# Mutating a nanobody against an ATP synthase epsilon subunit

Target, the F1 epsilon subunit from Youngiibacter: MKTFKLRIVTSRGRLVKTDVESFSGYTTEGSFQILPDHSPIIAILKDTDFTYSENGVKKSIRLEGGIMKFKENRLTITAARGAAV

Starting binder, a nanobody: QVQLQESGGGLVQAGGSLRLSCAASGNTSSILYMGWYRQAPGKEREFVAGITSGGTAVADSVKGRFTISRDNAKNTVYLQMNSLKPEDTAVYYCAAWVDGSDYLYWGQGTQVTVSS

This is the structural model for those sequences.
Amino acid sequence: MKTFKLRIVTSRGRLVKTDVESFSGYTTEGSFQILPDHSPIIAILKDTDFTYSENGVKKSIRLEGGIMKFKENRLTITAARGAAV
Amino acid sequence: QVQLQESGGGLVQAGGSLRLSCAASGNTSSILYMGWYRQAPGKEREFVAGITSGGTAVADSVKGRFTISRDNAKNTVYLQMNSLKPEDTAVYYCAAWVDGSDYLYWGQGTQVTVSS
């Protein structure tokens, strides 16, 4: 099963660092899903819940003030606040 | 690799306006994101507004009152702050996300004080 690296960082430190099959949610431009080998993108995230699949297990995380960058099969997110849902 | 300098803070009466500026220098062609954050005494730093090549966003608490914009020729991002309230009193920080970095670059901050 193809994966990409997910890293989520807040002002309080690293919240998530793992390999995932998908990452989904909303940007200010609408809904999105990141899959392995997605083209490069940077976007400002909505303050809402995001979902990702880790080893086939669906997980959720609340992010506020988030920005995401995908490049070279790595998704990096910096957010003002975050918590597992 | 990038230096950020905020300006435009000060004391203003409630209902007034201020325009903050953040001038970027150094490796500015690698900047992917610039944004404004604020921190009031005893509170966590919070997102205020941000801008990328794909668009802008503002926090719900300031929507309709604050606007972010960019002057590409000057490598400067602005925060227009209208209808200011005492609750907007904070140190306002500019931040930039540079390609190849895992961390935001931060300015030193500018104080905004809104008196009633």

At the starting site, binder L32, Y33, T52 and A57 sat on a patch formed by target I42, I44 and I67 and its edges. CDR3 reached across target K69, T76 and T78 to R7. Numbering is sequential along each chain, not an antibody scheme.

All structures and binding effects here were predicted, and none was measured. Each round mutated the parent sequence, the best design up to that point, and was compared with it.

## Round 1: G50Q + T56S

In CDR2, G50 grazed target I44, and T56 grazed target T28 and I44. The variant ranked far worse, with no reliable pose. Glutamine may not have fitted where glycine had, though T56S could also have contributed.

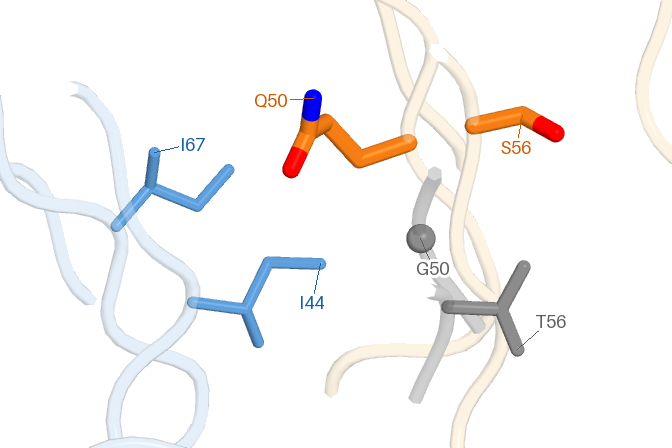
G50Q + T56S near target I44 and I67, with old side chains gray, new ones orange and target residues blue. The close-ups each come from a single predicted structure, whose polar contacts are dashed; the text counts only contacts that most of the models share.

## Round 2: W97L + G100D

In CDR3, W97 lay against target I67, M68, K69, T76 and T78, while G100 brushed target K69. Computed binding rose sharply, making this the parent sequence.

L97 only skimmed target I67 and T78, and D100 had no lasting contact. However, binder S101 and D102 gained backbone hydrogen bonds to target K69 and T78, respectively. The smaller leucine may have let the loop settle against the target's strands, with the added acid suiting nearby lysines.

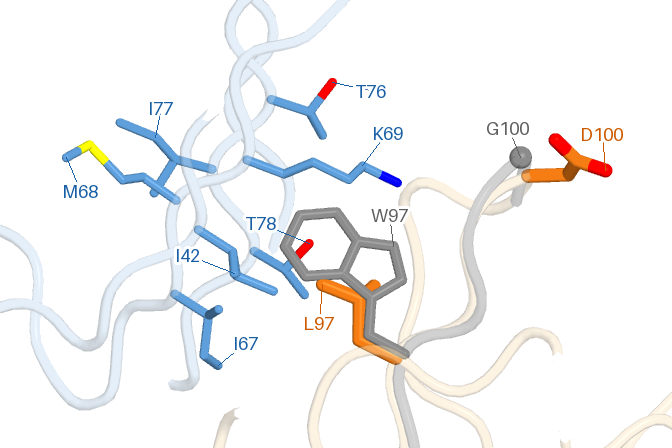
W97L + G100D beside target I67, K69, T76 and T78.

## Round 3: L32D + G54A

L32 in CDR1 rested on target I42 and K69, and G54 in CDR2 brushed target E29. The pair ranked much worse. D32 formed a salt bridge with target K69 but left I42, A54 made no steady contact, and binder S101 lost its hydrogen bond. New salt bridges, including others nearby, apparently could not repay the lost hydrophobic packing.

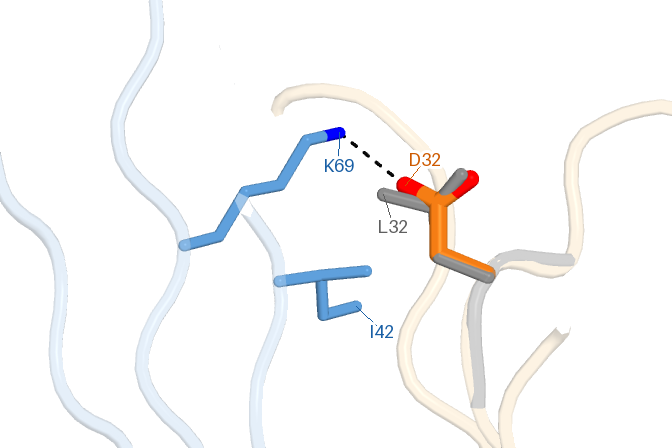
L32D beside target I42 and K69.

## Round 4: Y33K + I51H

Y33 in CDR1 covered target I44 and I67, while I51 in CDR2 grazed target I44. Computed binding dropped steeply, and no dependable pose emerged. Lysine's charge probably suited the isoleucines poorly, and histidine may have disturbed CDR2.

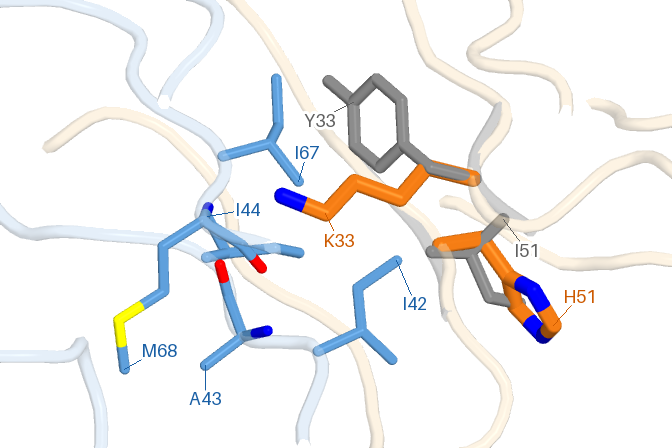
Y33K + I51H laid onto the earlier pose, near target I44 and I67.

## Round 5: Y33L + I51H

The same two residues changed, with leucine now replacing the ring over target I44 and I67. This too ranked far worse. The pose shifted, L33 kept only target I67, and H51 and binder T52 lost touch with target I44. Leucine may have been too small to span the patch, but I51H could explain both this round and the previous one.

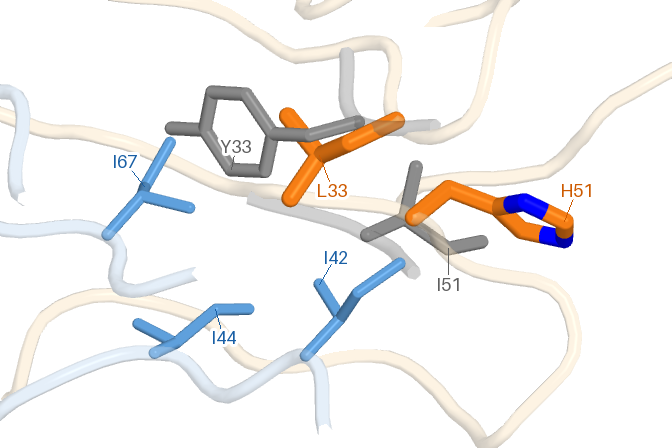
Y33L + I51H near target I42, I44 and I67.

## Round 6: L32S + L104P

L32 leaned on target I42 and K69, and L104 in CDR3 on target T78. Computed binding went far down. S32 hardly reached target I42. P104 still met target T78, but binder D102 lost its backbone hydrogen bond there. Serine likely offered too little nonpolar surface, and proline may have constrained the loop.

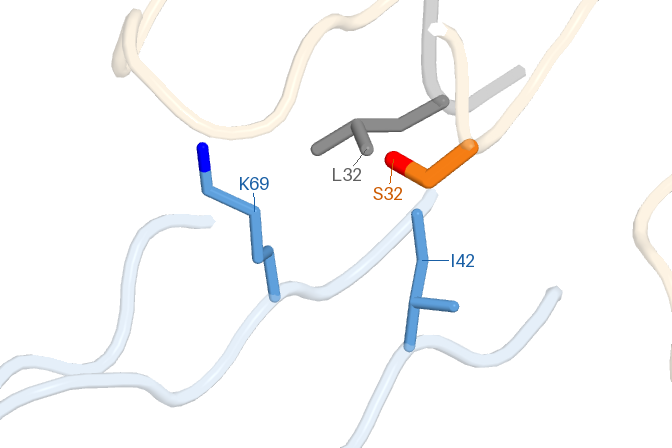
L32S beside target I42 and K69.

## Round 7: Y33S + S101A

Y33 bridged target I44 and I67, and S101 made a backbone hydrogen bond to target K69. The design ranked much worse and had no trustworthy pose. Alanine can still make backbone bonds, so losing the ring seemed the likelier cause.

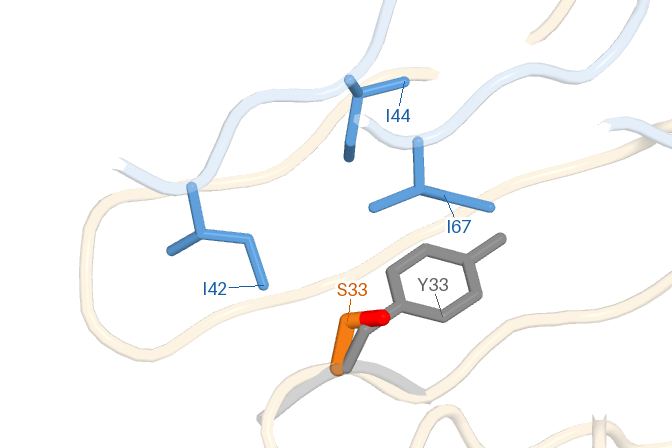
Y33S laid onto the earlier pose, near target I42, I44 and I67.

## Round 8: G55S + Y103D

G55 in CDR2 brushed target I44, and Y103 in CDR3 rested on target V9. Computed binding went up, and both mutations entered the parent sequence.

S55 lightly touched target T28, E29 and I44. D103 took over the salt bridge to target R7 from binder D102, which now paired with target R74 and hydrogen-bonded to T76 instead of T78. Giving each arginine its own acid plausibly explained the gain.

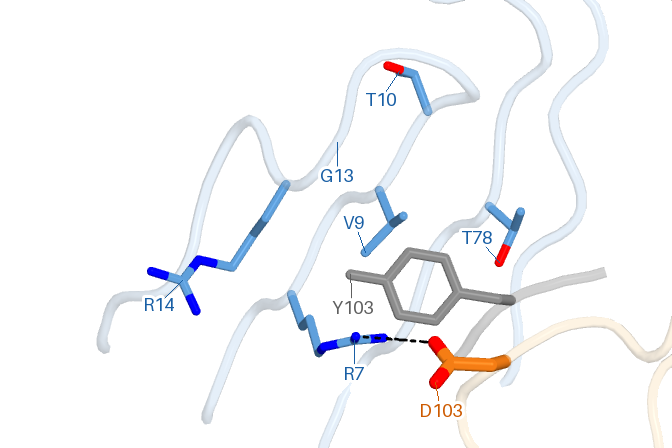
Y103D near target R7, V9 and R14.

## Round 9: D103Y + L104Q

D103 was paired with target R7, and L104 lay on target T78. The variant ranked far worse. Y103 merely grazed target V9, while Q104 kept the T78 contact and added a hydrogen bond. The lost salt bridge fitted the previous round's lesson, although removing leucine may also have mattered.

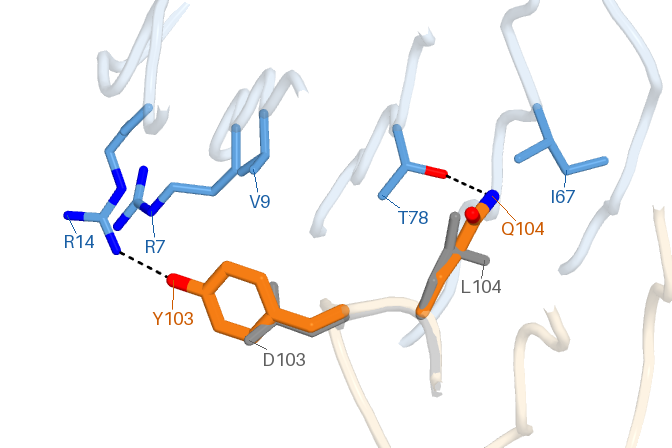
D103Y + L104Q near target R7, V9 and T78.

## Round 10: L97W + D100Q

In this parent sequence, L97 contacted target K69, and D100 formed a salt bridge with target K71. Computed binding went down. W97 regained its broad footprint, but Q100 held no contact and binder D102 let go of target T76. Tryptophan may have crowded the loop, though its effect could not be separated from the lost charge.

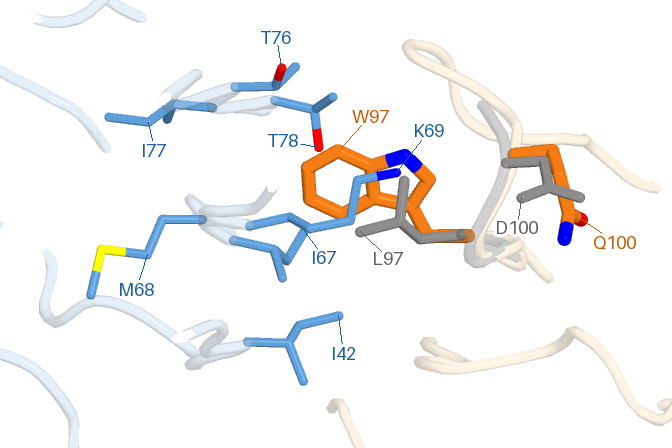
L97W + D100Q beside target I67, K69, T76 and T78.

## Round 11: D102P + L104N

D102 bonded to target R7, R74 and T76, while L104 sat on target T78. This pair ranked much worse. P102 only leaned on target R7, and N104 stayed on T78. Proline has neither a charge nor a backbone NH, which probably dismantled the polar network.

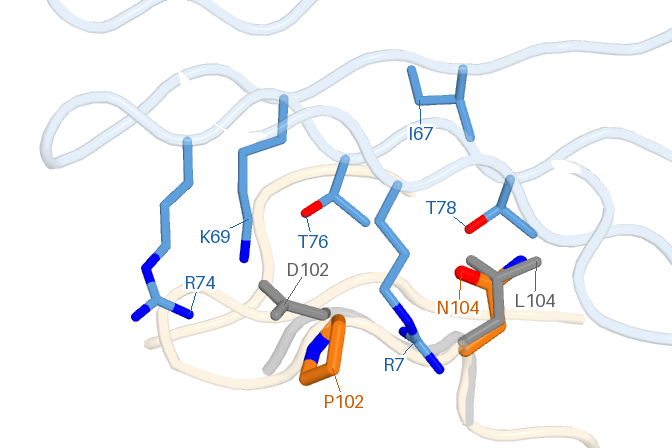
D102P + L104N near target R7, R74, T76 and T78.

## Round 12: M34V + V98T

M34 in CDR1 had no steady target contact, and V98 in CDR3 made a backbone hydrogen bond to target K69. The design ranked better and became the parent sequence.

V34 stayed out of contact, and T98 kept the bond. Binder L97 gained packing on target I67, and binder D99 a backbone bond to target K71. The mutated residues' own contacts did not explain the gain, which may have come from loop positioning.

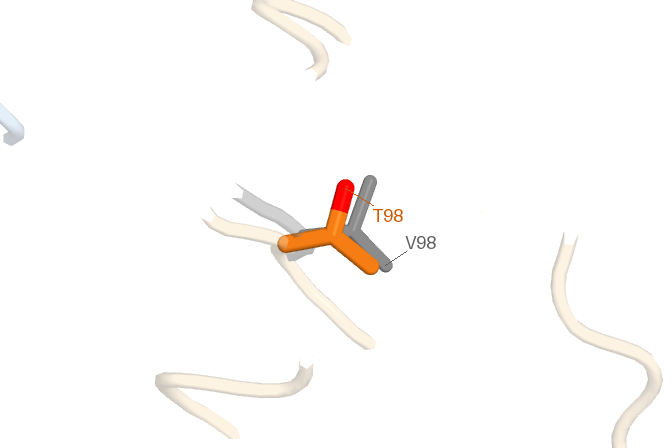
V98T, with no target residue close enough to be drawn.

## Round 13: Y33G + G54L

Y33 lay across target I44 and I67, and G54 skimmed target E29. Computed binding fell sharply. Neither new residue held a contact, and binder D99 lost its backbone bonds to target K69 and K71. Removing the ring likely left the isoleucines uncovered.

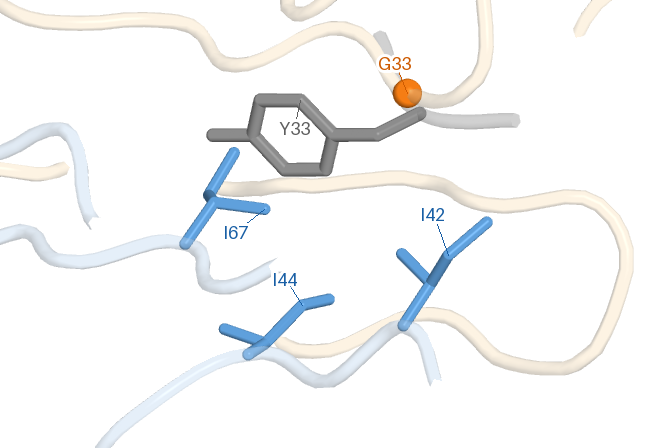
Y33G near target I42, I44 and I67.

## Round 14: T56K + D99N

T56 brushed target T28 and I44. D99 in CDR3 made backbone bonds to target K69 and K71, plus a salt bridge to K71. The ranking was essentially unchanged, so the parent sequence stayed. K56 grazed target I44, while N99 kept both backbone bonds and swapped the salt bridge for a hydrogen bond. Charge at 99 therefore seemed dispensable.

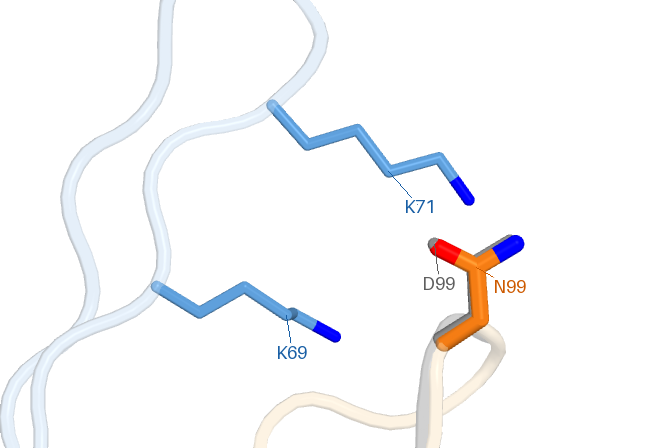
D99N beside target K69 and K71.

## Round 15: L32F + D102Y

L32 contacted target I42, while D102 formed salt bridges with target K69 and R74 and a hydrogen bond with T76. The variant ranked far worse. F32 stayed on target I42. Y102 rested on target R7 and T76 and made a backbone bond to T78, but its salt bridges were gone, the likeliest reason for the drop.

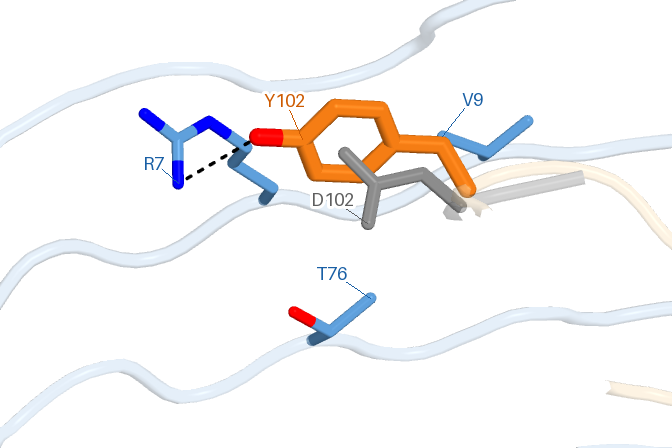
D102Y near target R7, V9 and T76, with the old binder laid onto the new pose.

## Round 16: Y33F + S101D

Y33 covered target I44 and I67, and S101 bonded through the backbone to target K69. Computed binding stayed about level, and neither mutation was kept. F33 and D101 preserved those contacts, suggesting that neither hydroxyl was essential.

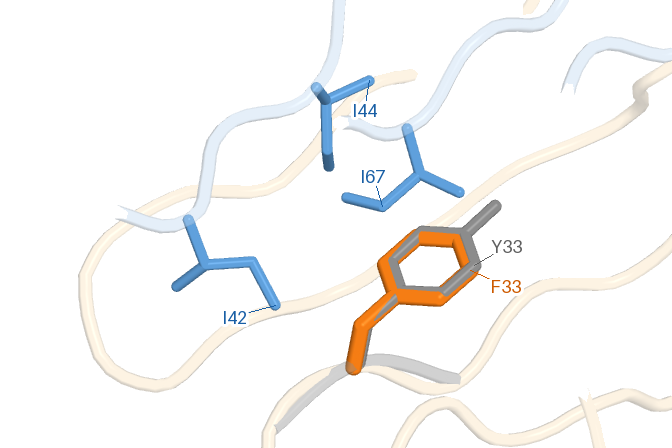
Y33F beside target I42, I44 and I67.

## Round 17: D100G + L104T

D100 now only brushed target K69, and L104 rested on target T78. The design ranked worse. G100 had no lasting contact, T104 added a hydrogen bond to target T78, and binder D102 lost its packing on target T76. Either the lost charge or the smaller nonpolar surface could have been responsible.

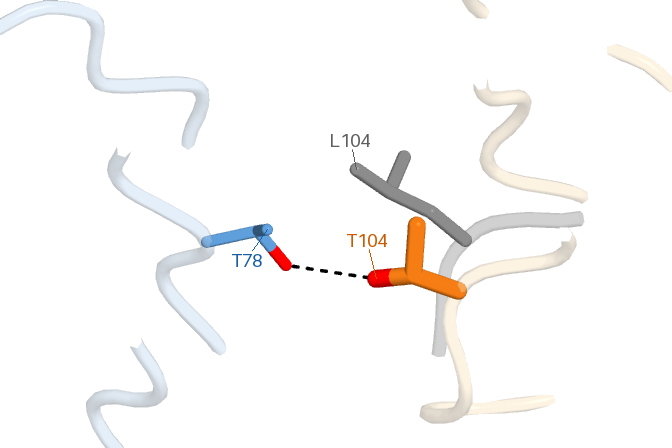
L104T beside target T78.

## The best design

The round 12 design, carrying M34V + G55S + W97L + V98T + G100D + Y103D, ranked far better than the start and had a confidently predicted interface.

Final sequence: QVQLQESGGGLVQAGGSLRLSCAASGNTSSILYVGWYRQAPGKEREFVAGITSGSTAVADSVKGRFTISRDNAKNTVYLQMNSLKPEDTAVYYCAALTDDSDDLYWGQGTQVTVSS

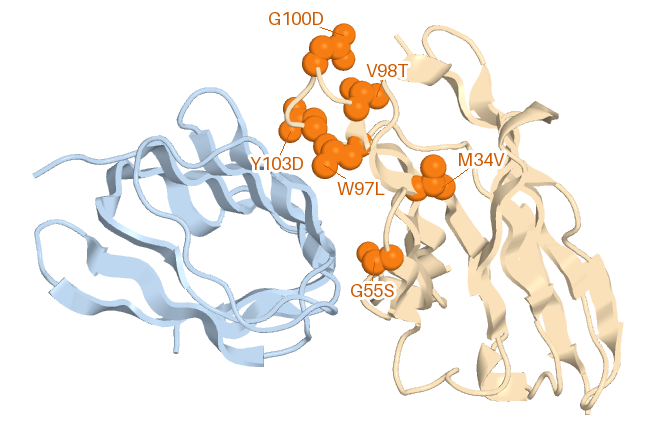
The final complex, with the target pale blue, the binder pale orange and side chains that differ from the start as orange spheres.

## What the predictions favored

Because mutations came in pairs, these preferences were inferred rather than isolated. Over target I42, I44 and I67, the predictions favored nonpolar cover: leucine at binder 32, an aromatic ring at 33, and leucine rather than tryptophan at 97. On target T78 they favored leucine at binder 104, as every variant replacing it ranked lower, even with an added hydrogen bond.

Along the target's basic strands, they favored aspartate at binder 102 for K69, R74 and T76, at 103 for R7, and more tentatively at 100. Binder 98, 99 and 101 held target K69 and K71 mainly through backbone bonds and tolerated some side-chain changes.

The predictions disfavored small or charged residues at binder 32 and 33, and proline or tyrosine at 102. They also argued for caution with larger side chains at binder 50 and 54 and with histidine at 51.